# Tuning a minibinder against a Dictyostelium CBS domain protein

Our target was the CBS domain-containing protein DDB_G0289609 from Dictyostelium discoideum.

Target sequence: MKVLVKQLMSKSLFTINLDTTLDVALKSLNANSIHRLPVVDNDGNLKGIITDRDLRLATDSPFLPENNEDRLEKLRLHKVSSIMKQNPVTIEDFSPVVEAAKLMRVTNVGGLPVLDKKGRLIGMVTRSDLLDLLIKVLEPVPPQS

Starting binder: MSEEYRAAMRAMYDAVAERFGRDEADRVIRQLRRRYPEPSAPEGSPAWREFLEIGEIVLAVTQDDD

A model of the two together, with the target as the first chain:
Amino acid sequence: MKVLVKQLMSKSLFTINLDTTLDVALKSLNANSIHRLPVVDNDGNLKGIITDRDLRLATDSPFLPENNEDRLEKLRLHKVSSIMKQNPVTIEDFSPVVEAAKLMRVTNVGGLPVLDKKGRLIGMVTRSDLLDLLIKVLEPVPPQS
Amino acid sequence: MSEEYRAAMRAMYDAVAERFGRDEADRVIRQLRRRYPEPSAPEGSPAWREFLEIGEIVLAVTQDDD
């Protein structure tokens, strides 16, 4: 199969800054119906990745307050840089899609930031994108009469 | 062709069945057999390489999300 990552990846790139608070990060994930966000510095350089699972685990900690006002205050006081996965595994835009699949399996991640040849963050490729491709590849061709 | 083809099909079947259920695994395997028939794809051919690449994608999408 000769599908490249740039052909499969979402063209709508959503990012957050290192200084973004956890409550704002959660709102961004929900508003955009996505499960992971690249975290960038002020120059747009990729610094990490944060997922809805990361945020859920942070709110389920036994050390977080249980009342709503204290939970919201805690979320607002913590930045994504404090809990993000640093130095995420990435893939280049002209890589074959099978290489994205191999990386996701080997590193056990559900999504990879996509970089161009200059190292600029230009997109994300995810297991959901791979699933969509697989469905199209395996879809029966209707008979034509 | 081979024990490799059948082993790959078994691995994909098991992965899809565990994640999405037996009915979905049966459907996927039928489509794979249709697209990549065992006797016609000699090792090293472009069709064989594409079959192995599809297998990587199947196994990636059937992993648990983190």

The structures and binding effects that follow may be plausible, but all were computed rather than measured.

## 1. R22E+Q31A+I54F

We began with the binder's I54, which lay against target M1 and V137, and Q31, which touched target L138; R22 had no lasting contact. R22E+Q31A+I54F was predicted to bind worse, so the start remained our working design. F54 additionally reached target L134 and L138, but binder R35 lost its hydrogen bond to the V137 backbone. Perhaps the ring was too bulky here.

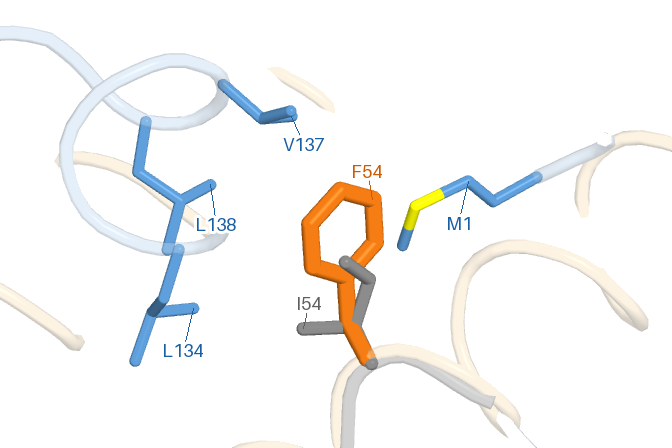
I54F beside target M1, L134, V137 and L138, with the old side chain gray, the new one orange and target residues blue. Throughout, dashed lines are the polar contacts of just the one model drawn; the description keeps to bonds found in a majority of the models.

## 2. Q31A+P46E+E53Q+E56D

Next, Q31A was joined by three changes in the binder's third helix. P46 had no steady partner, E53 hydrogen-bonded to the target's M1 backbone, and E56 formed a salt bridge with target R105. The calculation disfavored this variant. Q53 kept its hydrogen bond, but D56 lost the bridge, plausibly because aspartate is one carbon shorter.

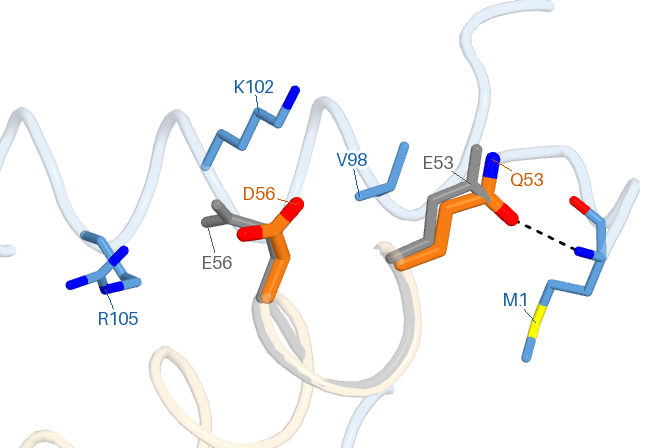
E56D and E53Q with target M1, V98, K102 and R105.

## 3. R34A+I57L+V58I

Here I57 rested on target M1 and L130, and V58 on L134, while R34 only grazed the target. Predicted binding was essentially unchanged, and we kept the start. L57 exchanged L130 for target V98, L133 and L134, and I58 stayed on L134. One hydrophobic arrangement apparently served as well as another.

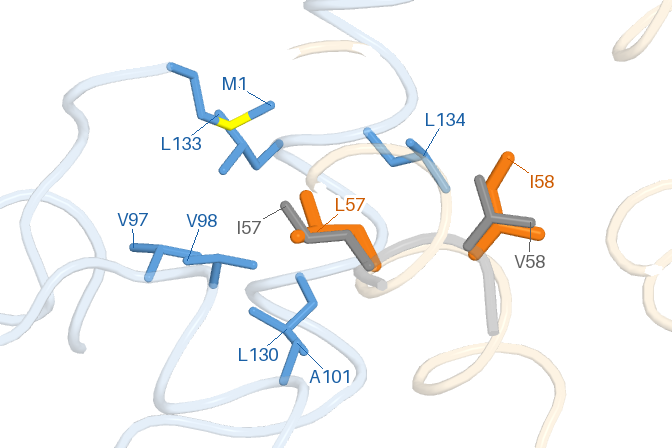
I57L and V58I among target residues including M1, L130 and L134.

## 4. R34M+R35Y+D65W

This variant replaced the loosely engaged R34 and two polar links: R35 to the target's V137 backbone, and D65 to target R127. Predicted binding was reduced. Y35 found target L138 and V141, and W65 spread across the patch around target M104 and R127. That added packing may not have repaid the loss of D65's salt bridge and neighboring hydrogen bonds to R127.

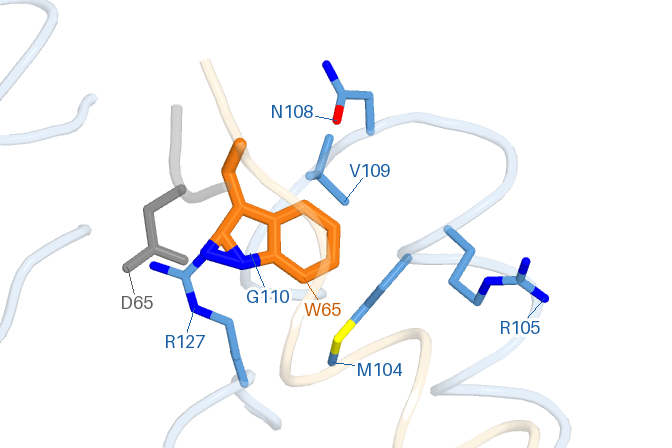
D65W with target M104, R105, N108, V109, G110 and R127.

## 5. Q63M

What about a single change? Q63, in the binder's tail, hydrogen-bonded to target R127 and the R105 backbone. Q63M was slightly favored by the calculation and became the working design. Methionine lay against target M104, R105, N108 and R127, and its backbone bonded to R127. Arginines have greasy stems beneath their charged tips, which probably suited this flexible, nonpolar side chain.

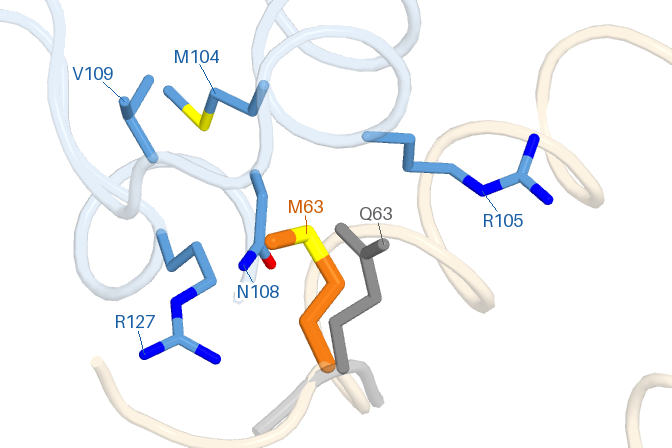
Q63M with target M104, R105, N108, V109 and R127.

## 6. A60E

The binder's small A60 sat against target A101 and R105. With glutamate there, the design was predicted to bind far worse, and alanine stayed. Yet E60 had gained contacts, including target M104, L130 and a salt bridge to R127. The likely lesson was that burying a charge in a tight, partly hydrophobic site can cost more than a bridge returns.

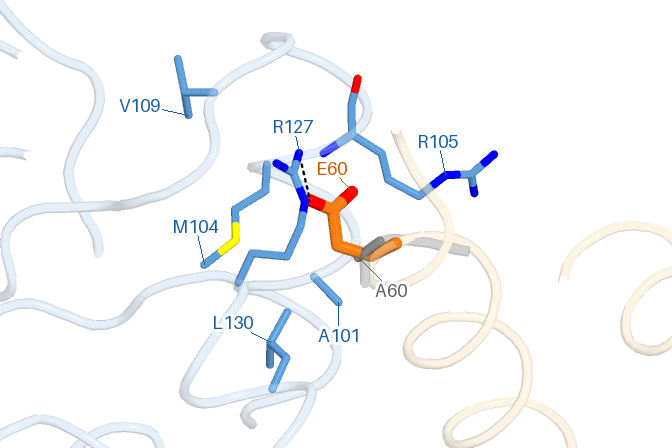
A60E amid target A101, M104, R105, V109, R127 and L130.

## 7. F20Y

Over in the first helix, binder F20 made no sustained contact with the target. Adding a hydroxyl left predicted binding about the same, and the change was dropped. Y20 merely brushed target L131, presumably too lightly to matter.

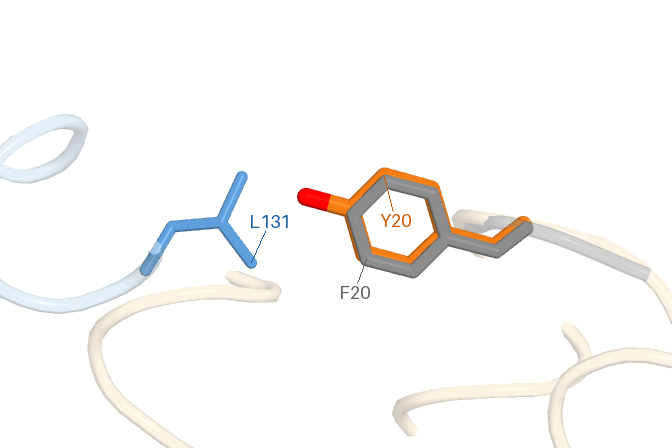
F20Y near target L131.

## 8. A15G+V28T+I57L

I57L returned in different company. In the working design, I57 touched target M1, V28 skimmed L138, and A15 had no regular partner. The calculation showed no real preference, so nothing was carried forward. L57 now also met target V97, V98, A101, L133 and L134, but binder D65 lost its bridge to R127. Gains and losses may have cancelled.

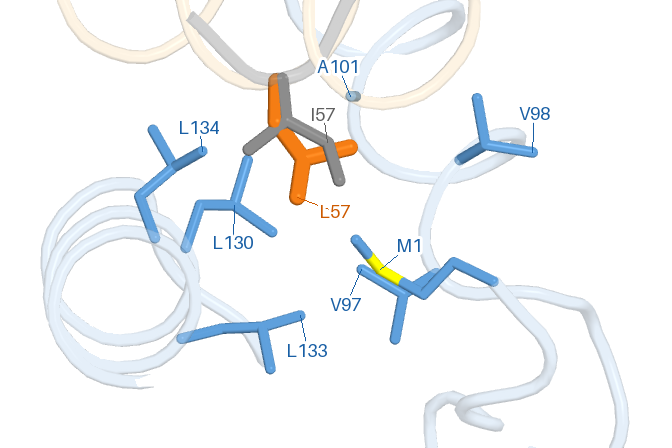
I57L with target M1, V97, V98, A101, L130, L133 and L134.

## 9. E50V+A60G+D64E+D65M

Before these changes, E50 touched target M1, A60 met A101 and R105, D64 grazed R127, and D65 paired with that same arginine. Together they were expected to hurt greatly. No reliable binding arrangement emerged, so contacts could not tell us why. Glycine may have loosened the helix, and methionine could not supply D65's charge.

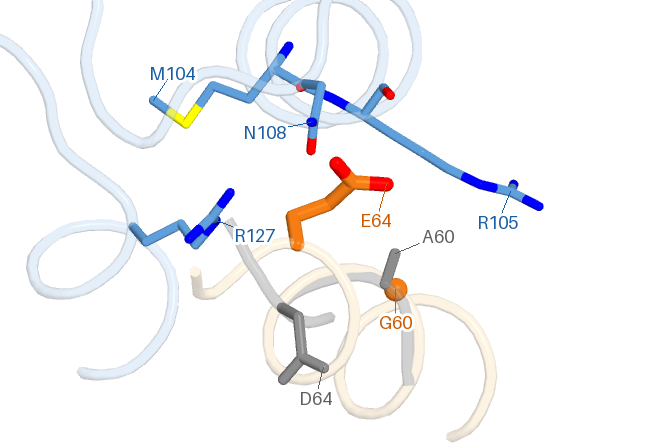
D64E and A60G near target M104, R105, N108 and R127, with the old binder overlaid on the new pose.

## 10. E4R+F20W+V58I+A60V

This time A60, against target A101 and R105, became valine, and V58, against L134, became isoleucine. Neither E4 nor F20 had a steady partner. Predicted binding was slightly improved, and all four changes entered the working design. V60 added target M104 and a backbone hydrogen bond to R127, W20 reached L131, and I58 retained L134. Fuller hydrophobic packing probably helped, though no single change could claim the credit.

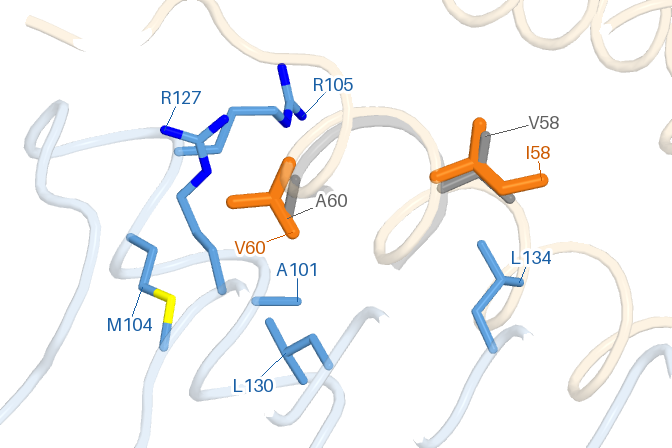
A60V and V58I with target A101, M104, R105, R127, L130 and L134.

## 11. I54V+I57L+D64P

At this point I54 contacted target M1 and V137, I57 leaned on L130, and D64 brushed R127. The variant was predicted to bind better, and we carried it forward. L57 engaged target M1, L130 and L133, while V54 and P64 made only glancing contacts. Since earlier variants with I57L had been neutral, its companions may have mattered: valine could make room, and proline could stiffen the tail.

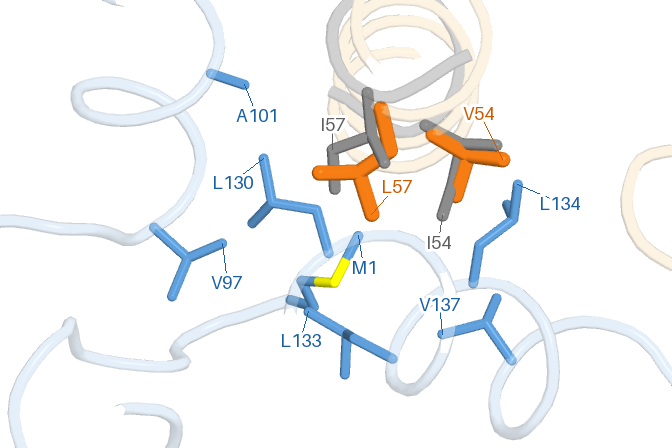
I57L and I54V with target residues including M1, L130, L133 and V137.

## 12. Y5F+L52K+V54L+M63Q

Here the lightly engaged V54 grew, and M63, which lay on target R105 and R127, reverted to glutamine. Y5 and L52 had no stable target contacts. The calculation strongly disfavored the combination. L54 pressed on target M1, L134 and V137, while Q63 lost R127. Both crowding at 54 and a weaker hold on R127 would fit what we had already seen.

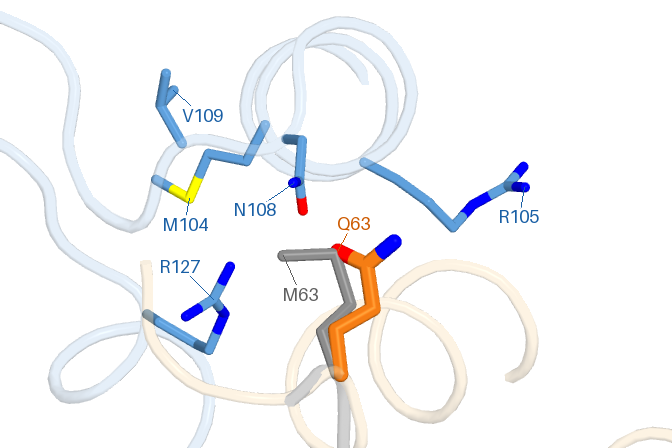
M63Q with target M104, R105, N108, V109 and R127.

## 13. R27Y+I58R+D66S

Binder I58 sat on target L134, while D66 formed a salt bridge with target R36 and hydrogen bonds with R53 and G110. R27 had no consistent partner. Predicted binding was sharply reduced, and the binder could not be placed with confidence. Putting a charge against L134 was one plausible cause, and removing the tail's terminal aspartate was another.

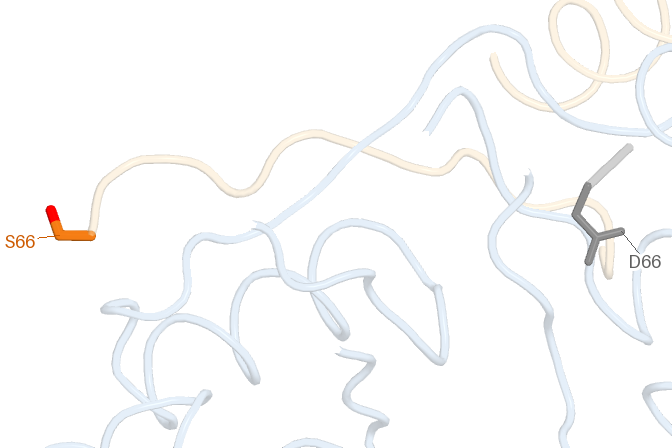
D66S, with the old binder overlaid on the new pose and no target residue near enough to draw.

## 14. R35V+E56I+L59E

This variant moved an acid along the helix. E56 had bridged to target R105, L59 had rested on that arginine, and R35 had touched V137. Predicted binding hardly moved, so the working design stood. E59 now supplied the bridge, and I56 lay against target A101, K102 and R105. R105 seemed able to accept its partner from either position.

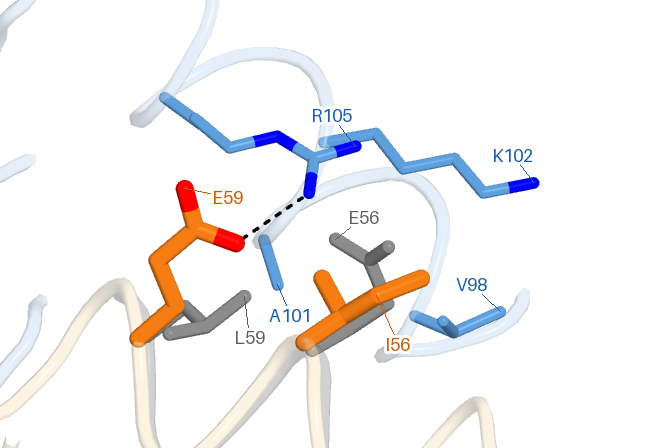
E56I and L59E with target V98, A101, K102 and R105.

## 15. Q31K+L32V+E50T

In the binder's second helix, Q31 and L32 both touched target L138; in the third, E50 just skimmed M1. These changes were expected to help and were kept. The new residues made much the same contacts, but binder R35 now reached target V141, and binder Y36 met L138 and hydrogen-bonded to the V137 backbone. The benefit may therefore have been indirect, through a reseating of the second helix.

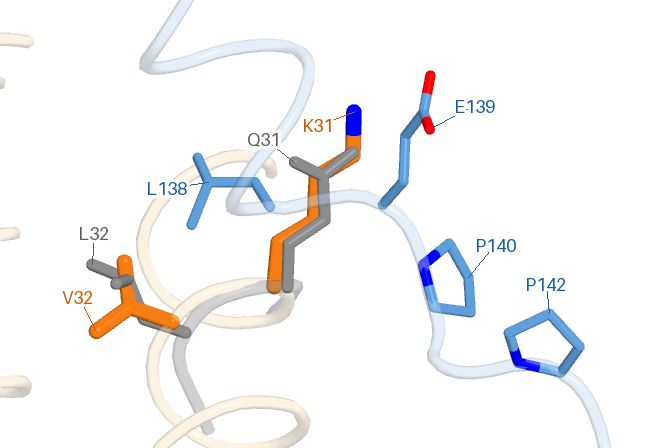
Q31K and L32V with target L138, E139, P140 and P142.

## What the predictions favored

That last variant was the best overall. It carried E4R+F20W+Q31K+L32V+E50T+I54V+I57L+V58I+A60V+Q63M+D64P and was predicted to bind far better than the start, with a confidently modelled interface.

Final binder: MSERYRAAMRAMYDAVAERWGRDEADRVIRKVRRRYPEPSAPEGSPAWRTFLEVGELILVVTMPDD

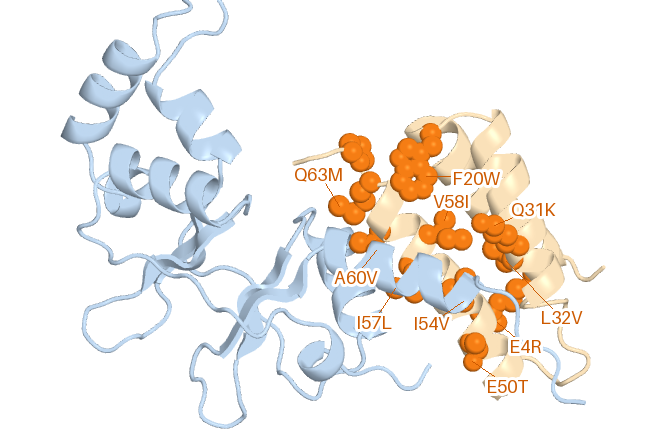
The final complex, with the target pale blue, the binder pale orange and side chains differing from the start as orange spheres.

So what did this target want? At the center, the predictions favored aliphatic side chains at binder positions 57, 58, 60 and 61, covering target M1, A101, M104 and the leucines from L130 to L134. Valine suited position 60 and appeared to suit 54. Alongside, binder K31, V32 and Y36 gathered around target L138.

Around that core, they favored partners for the target's arginines: methionine at 63 against R105 and R127, an acid at 56 or 59 able to reach R105, and aspartates at 65 and 66 for R127 and R36.

The clearest thing to avoid was glutamate at 60. Variants with arginine at 58, glycine at 60, alanine at 31, phenylalanine or leucine at 54, or no acid at 65 or 66 were also disfavored, though those changes never came alone. And throughout, more contacts did not guarantee better predicted binding.